# Fitting a nanobody to the helices of an Hpt domain

The surface this nanobody covers is a helical patch on an Hpt domain-containing protein from Jiella flava, with hydrophobic side chains in the middle and charged ones around them.

Target sequence: MTAQPSKTDLIDAKLRTLTEKFRTSTLGDIERLHEIVRDTDSEVGPRRDGMRRIAHSLAGRAGTFGFPKITAAAAELEDAIVAGQEDLEGLLQRLTAAVESELTTETVTTGG

Starting nanobody: EVQLVESGGGLVQAGGSLRLSCVASGITLSNNVRAWYRQPPGNERDWVATIFRRITLYADSVKGRFTVSRDNAKNTLYLQMNSLEPEDTATYYCWDNRNEIWGQGTLVTVSS

Predicted starting complex, target first:
């Protein structure tokens, strides 16, 4: 019989699992955004709306998981799309850099 | 048309090492999110590692022991597995996020 984990241990394990799912889905979102920006064959309207939805969802989730650089960059991209800005590649590069910075160095952890 | 083929699985003693390969065909690997998953006997498929551009992510259970890498010229994703434990016994799957496709899997058995 193994020792039964405490309530705090179970909560910590769930947070790690959810954070790992967030990190993985974020890379998929960035992959999809880069695909949309490079796609010259599809209609502009649906492409921009697809990018807006991804940026909106990512900003919300990144804020929830405590990734402020990702949150800010995703929100900036969403705002630019809503404002009608046509050249989004620079903002996408900034978002990608924020993801590289925050997902490869440090994650939200429980206090000691 | 798009295929992922894993190889390199086998029987290894605890403490040993294996290197898995996943060869992709029908797609170009640059900028695609790639991942390794594993399915222990009688259990659900668990995330192991993800690579996108310079970003690598690992499940806590494999951090420091496993290394994901890729060779874009060979369209190949690798998983270097060191310090193997019996708990690493599973069928290992390669995943391509863009196409939402799995490989056939390669069995790794770690004996004590």
């Amino acid at each position: 019989m193994t020792a039964q984990p405490s309530k705090t241990d179970l909560i910590d394990a769930k947070l790690r699992t959810l954070t790992e799912k967030f990190r993985t889905s974020t890379l998929g979102d960035i992959e999809r955004l880069h695909e949309i920006v490079r796609d010259t064959d599809s209609e502009v309207g649906p492409r921009r709306d697809g990018m807006r939805r991804i940026a909106h969802s990512l900003a919300g989730r990144a804020g929830t998981f405590g990734f402020p650089k990702i949150t800010a960059a995703a929100a900036e991209l969403e705002d630019a799309i809503v404002a009608g800005q046509e050249d989004l590649e620079g903002l996408l590069q900034r978002l990608t850099a924020a993801v590289e910075s925050e997902l490869t160095t440090e994650t939200v952890t429980t206090g000691g | 048309e798009v295929q992922l083929v894993e190889s390199g699985g086998g029987l290894v003693q605890a403490g040993g090492s294996l290197r898995l390969s996943c060869v992709a065909s029908g797609i170009t690997l640059s900028n695609n999110v790639r991942a390794w998953y594993r399915q222990p006997p009688g259990n659900e498929r668990d995330w192991v590692a993800t690579i996108f551009r310079r970003i690598t992510l690992y499940a806590d259970s494999v951090k420091g022991r496993f290394t994901v890498s890729r060779d874009n010229a060979k369209n190949t994703l690798y998983l270097q597995m060191n310090s193997l434990e019996p708990e690493d016994t599973a069928t290992y799957y390669c995943w391509d996020n863009r196409n939402e496709i799995w490989g056939q899997g390669t069995l790794v058995t770690v004996s004590s």

All structures and outcomes here are a model's predictions, untested by experiment. Residues are numbered sequentially along each chain, not by an antibody scheme. Each step alters the running best, initially the starting nanobody, and substitutions carry forward only when a variant replaces it.

## Step 1: N31I, R53T, L57H

Q: The binder's Asn31 grazes target Glu31 and Arg38, Arg53 sits near that like-charged Arg38, and Leu57 rests on target Arg23, Leu27 and Leu103. What if all three change?

A: The variant is predicted to bind worse and has no reliable pose. Polar histidine may suit the target's leucines poorly.

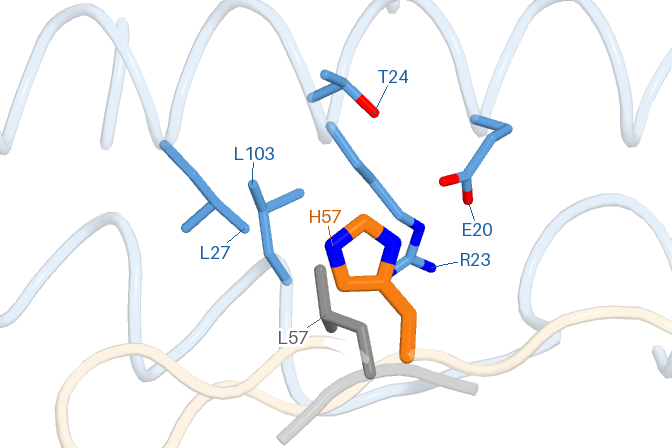
L57H near target Arg23, Leu27 and Leu103, with old side chains gray, new ones orange and target residues blue. In every panel, a dashed line is a polar contact in that particular model; the description keeps to bonds found in a majority of the models.

## Step 2: N32V, T50S, F52N

Q: Binder Asn32 brushes target Glu31, Thr50 meets target Leu27, and Phe52 covers target Leu27, Ile30 and Glu31. How do these replacements fare?

A: Binding is less likely, by the model, and the placement is uncertain. Serine and asparagine probably offer Leu27 too little nonpolar surface.

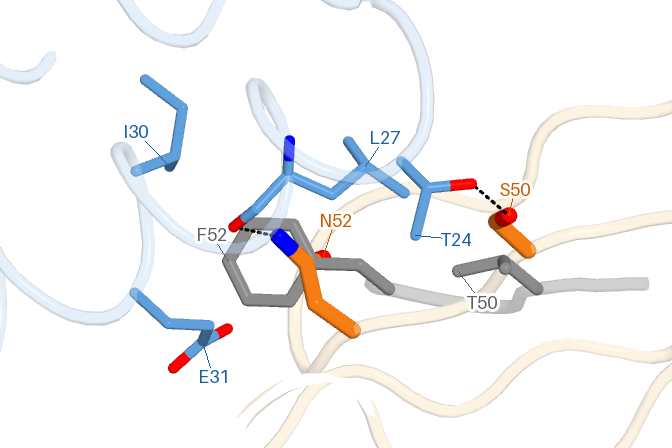
F52N and T50S beside target Leu27, Ile30 and Glu31.

## Step 3: F52I, A59W

Q: Can isoleucine take over binder Phe52's packing while tryptophan replaces Ala59, which just reaches target Glu20?

A: Predicted binding is far worse, with no dependable pose. Either the lost ring or tryptophan's bulk could be responsible.

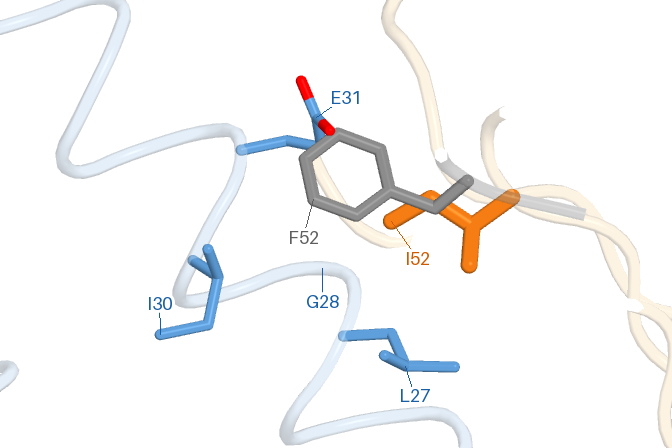
F52I near target Leu27, Ile30 and Glu31.

## Step 4: R54G, R98I

Q: Binder Arg54 forms a salt bridge with target Glu100. Arg98 forms another with target Glu35, and its backbone hydrogen-bonds to target Glu31. What happens without these arginines?

A: The design is less likely to bind, by the model, which cannot place it confidently. Neither replacement can pair with a glutamate's charge, a plausible cause.

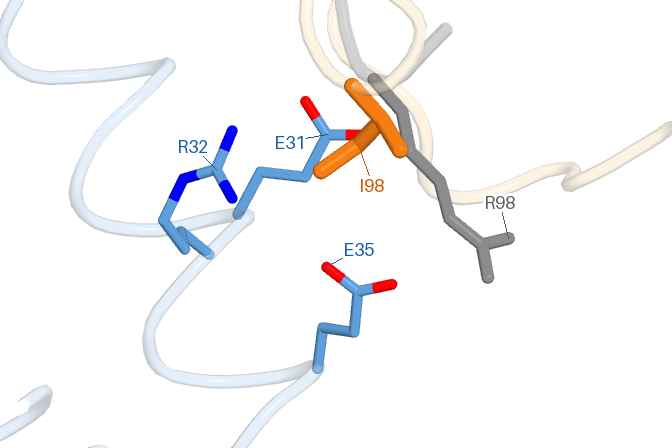
R98I near target Glu31 and Glu35.

## Step 5: F52L, R98Y

Q: What about leucine for binder Phe52, over target Leu27, and tyrosine for Arg98, the partner of target Glu35?

A: This pair is predicted to bind worse, and no clear pose emerges. A ring and a charge leave those sites together, so either loss may matter.

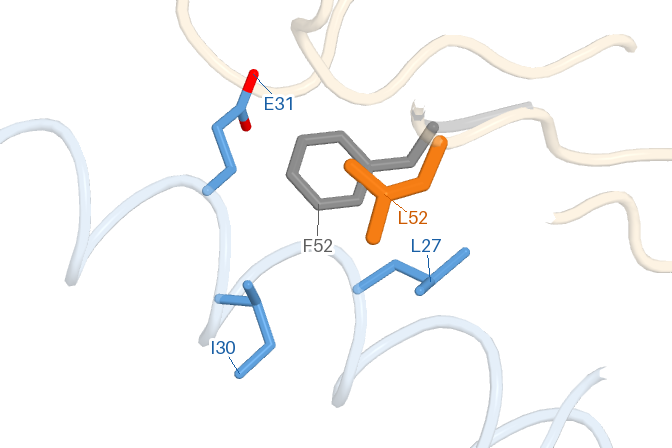
F52L laid onto the earlier design's pose, by target Leu27, Ile30 and Glu31.

## Step 6: N31S, N32Y

Q: Binder Asn31 and Asn32, in CDR1, only skim target Glu31, and Asn31 also skims target Arg38. Does changing them matter?

A: The prediction is for worse binding, without a trustworthy pose. Such faint original contacts do not explain the drop.

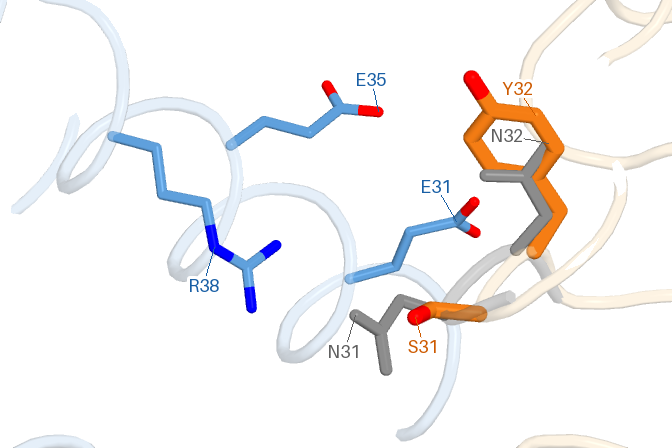
N32Y and N31S near target Glu31, Glu35 and Arg38.

## Step 7: T50L, R98K

Q: Binder Thr50 touches target Leu27, and Arg98 pairs with target Glu35. How do leucine and lysine compare?

A: They make binding less likely, by the model, and leave the pose unresolved. Leucine may crowd the interface, or lysine may not reproduce arginine's hydrogen bonding.

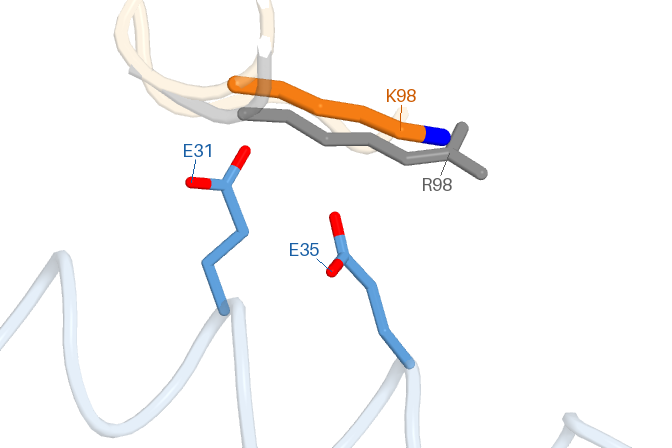
R98K near target Glu31 and Glu35.

## Step 8: F52Y, T56A

Q: Suppose binder Phe52, on target Leu27, Ile30 and Glu31, gains a hydroxyl, while Thr56, grazing target Thr104, shrinks. What follows?

A: The variant is predicted to bind better and becomes the running best. Tyr52 keeps the same partners, and Ala56 has no lasting contact. The retained ring probably preserves packing, but the contacts do not reveal which substitution helps.

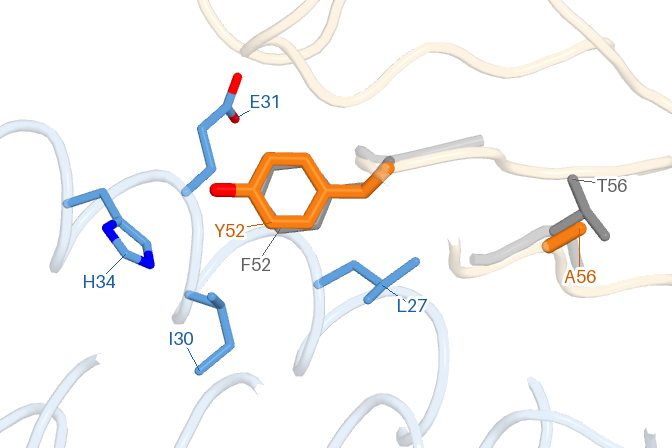
F52Y and T56A, with target Leu27, Ile30, Glu31 and His34.

## Step 9: N31W, I55V, L57N

Q: Binder Asn31 brushes target Glu31, Ile55 lies against target Leu27, Val99 and Glu100, and Leu57 against target Arg23 and Leu27. What does replacing them do?

A: Binding is far less likely, by the model, and no pose is convincing. Shorter valine and polar asparagine may leave the hydrophobic center poorly covered.

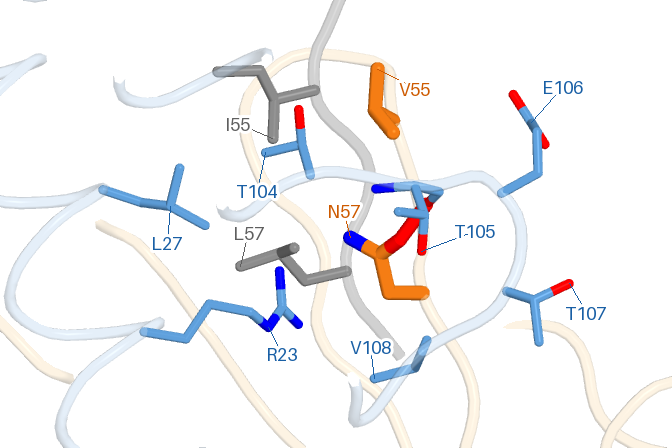
L57N and I55V near target Arg23, Leu27 and Thr104.

## Step 10: N32H, E100K

Q: Binder Asn32 skims target Glu31, and the binder's own Glu100, in CDR3, has no steady target contact. What do histidine and lysine bring?

A: Predicted binding is better, and both join the running best. His32 still only skims, and Lys100 finds no steady partner. The charge reversal might suit this glutamate-rich surface at a distance, though no contact explains the gain.

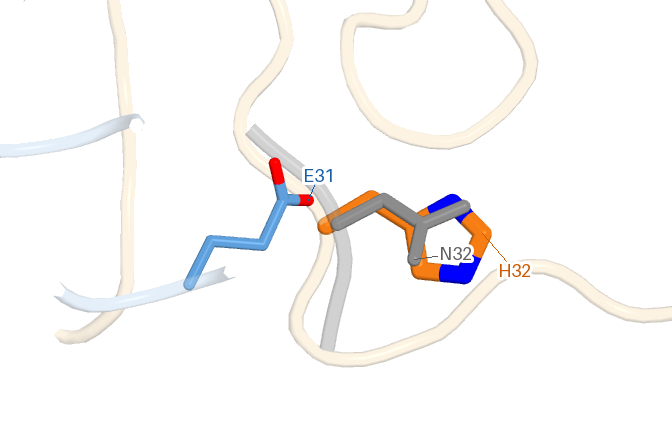
N32H beside target Glu31.

## Step 11: H32G, R54Y, N97W

Q: Binder His32 grazes target Glu31, Arg54 now just reaches target Val108, and Asn97 hydrogen-bonds to target Glu31. What if glycine and two aromatics replace them?

A: The result is predicted to bind far worse and lacks a reliable pose. Tryptophan may be too bulky here, or glycine may loosen CDR1.

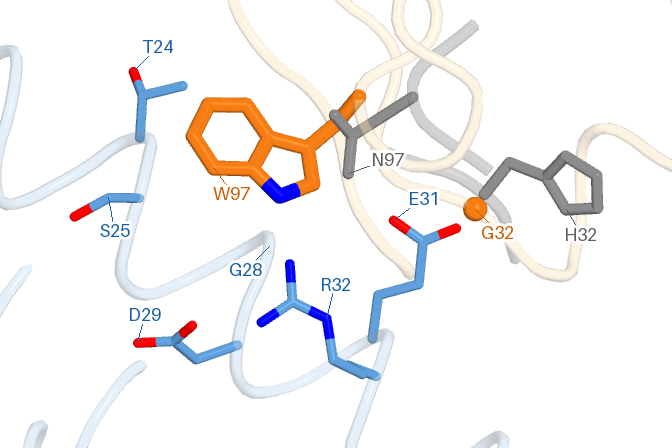
N97W and H32G near target Gly28, Glu31 and Arg32.

## Step 12: Y52E, I55Q, L57R

Q: Binder Tyr52, Ile55 and Leu57 all press on target Leu27. How do charged and polar side chains fare there?

A: By the model, the design is far less likely to bind, and its position is uncertain. Burying such groups against leucine would probably cost their hydration with little return.

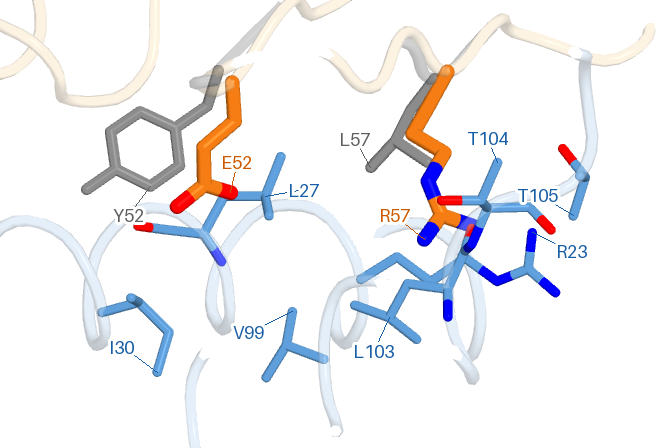
L57R and Y52E laid onto the earlier design's pose, near target Arg23, Leu27 and Ile30.

## Step 13: T28D, R34M

Q: Neither binder Thr28 nor Arg34 steadily touches the target. What comes of making the pair more negative?

A: Predicted binding is about the same, so the running best stays. Neither new residue makes steady contact, which may explain the indifference. Elsewhere, binder Asp96 nears like-charged target Glu31, while Arg53 is no longer close to target Arg38.

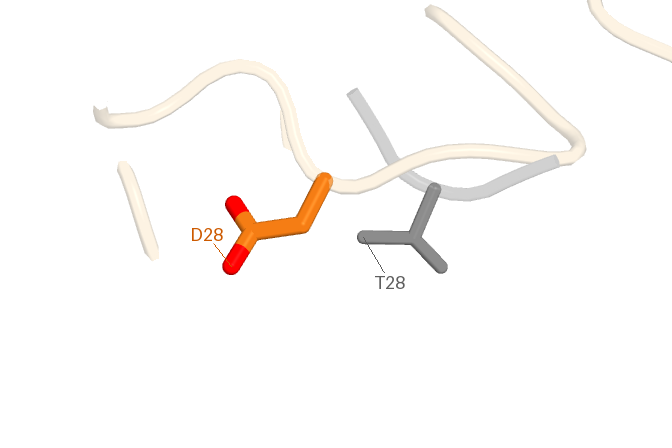
T28D, with no target residue close enough to draw.

## Step 14: R53L, L57R, Y58F

Q: Binder Arg53 now hydrogen-bonds to target His34 and touches Thr96, Leu57 contacts target Arg23, Thr24 and Leu27, and Tyr58 meets target Glu106. What do these substitutions do?

A: Far worse binding is predicted, with no settled pose. Leucine cannot make the side-chain hydrogen bond, and Arg57 may repel target Arg23.

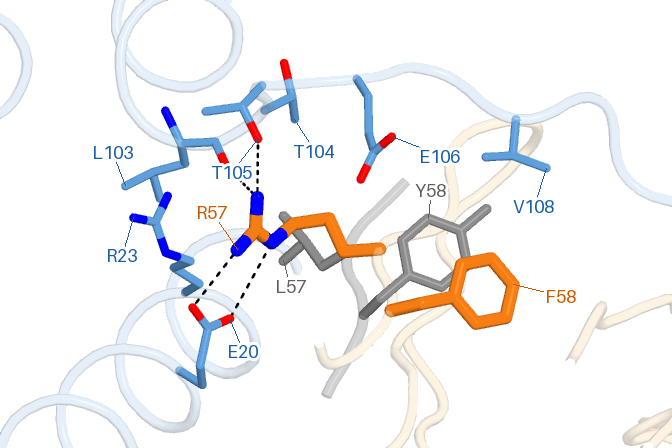
L57R and Y58F near target Arg23, Leu103 and Glu106.

## Step 15: S30G, N31R

Q: Binder Ser30 has no lasting target contact, and Asn31 brushes target Glu31. How do glycine and arginine fare?

A: The variant is less likely to bind, by the model. Gly30 holds no contact, and Arg31 lies near target Arg38 without a salt bridge. Uncompensated repulsion or a looser loop could be the cause.

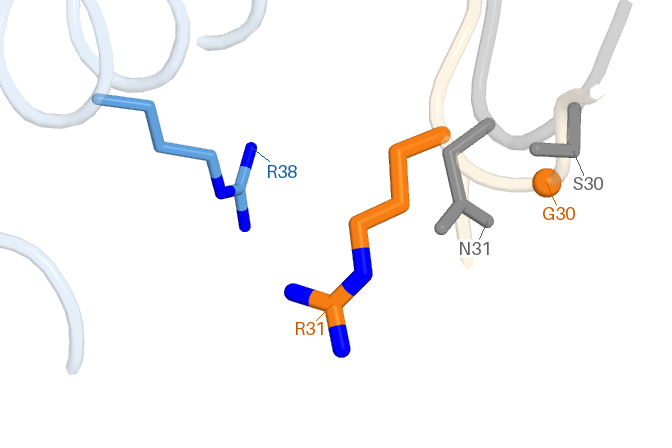
N31R and S30G near target Arg38.

## Step 16: H32I, V33F, Y58S

Q: Binder His32 skims target Glu31, Val33 contacts target Leu27 and hydrogen-bonds through its backbone to Glu31, and Tyr58 rests on target Glu106. What if all three change?

A: The design is predicted to bind far worse. Phe33 keeps valine's contacts and adds target Thr24 and Gly28, while Ile32 still skims Glu31. Ser58 only grazes target Glu20 and Glu106, and Leu57 loses target Thr24. The added contacts may reflect crowding, or Tyr58's packing may be missed.

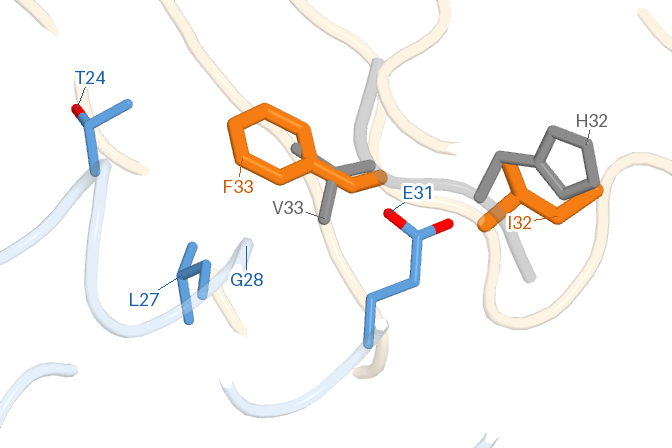
V33F and H32I by target Thr24, Leu27, Gly28 and Glu31.

## Step 17: T28D, N31R, R34M

Q: Binder Thr28 and Arg34 lack steady target contacts, and Asn31 grazes target Glu31. What happens when these previously tried substitutions meet?

A: Binding is more likely, by the model, and all three carry forward. Arg31 forms a salt bridge with target Glu35 and lies against like-charged Arg38, while Asp28 and Met34 make no steady contact. Binder Tyr52 gains target His34, Leu57 trades target Thr24 for Leu103, and Asn97 loses its hydrogen bond.

Step 13 differs only by N31R, so the arginine appears decisive here, probably through its salt bridge. Step 15 shows that its value depends on the surrounding substitutions.

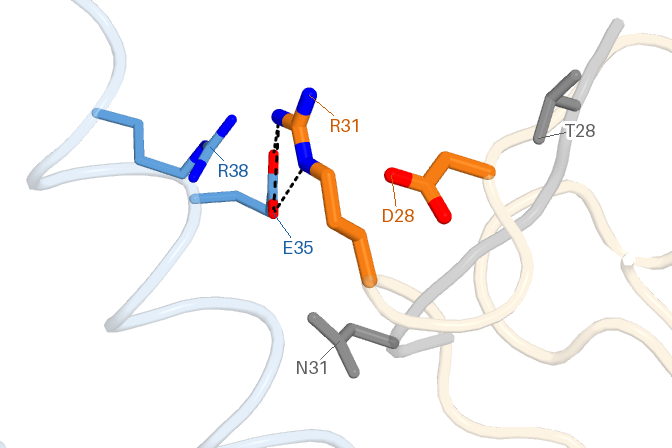
N31R and T28D, with target Glu35 and Arg38.

## What this target wants

The overall best design carries T28D, N31R, N32H, R34M, F52Y, T56A and E100K. It is predicted to bind far better than the start, with a confidently modelled interface.

Final nanobody: EVQLVESGGGLVQAGGSLRLSCVASGIDLSRHVMAWYRQPPGNERDWVATIYRRIALYADSVKGRFTVSRDNAKNTLYLQMNSLEPEDTATYYCWDNRNKIWGQGTLVTVSS

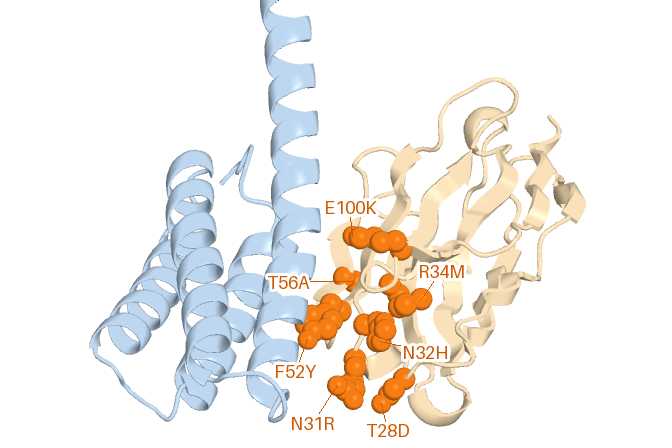
The final complex, target pale blue and binder pale orange, with side chains that differ from the start as orange spheres.

The predictions favor a largely nonpolar cover for target Leu27 and its neighbors: binder Val33, Thr50, Ile55 and Leu57, with an aromatic ring at 52. Val33 also hydrogen-bonds through its backbone to target Glu31, and framework Trp47 rests on target Glu20 and Thr24.

Around this center, the predictions favor binder arginines: 98 and, in the right setting, 31 for target Glu35, 54 for target Glu100, and 53 for a hydrogen bond to target His34.

They disfavor variants that remove the ring at 52, put polar groups at 55 or 57, replace Arg98, or add bulk at 33 or 97. Each of those changes came with others, so these cautions remain inferences.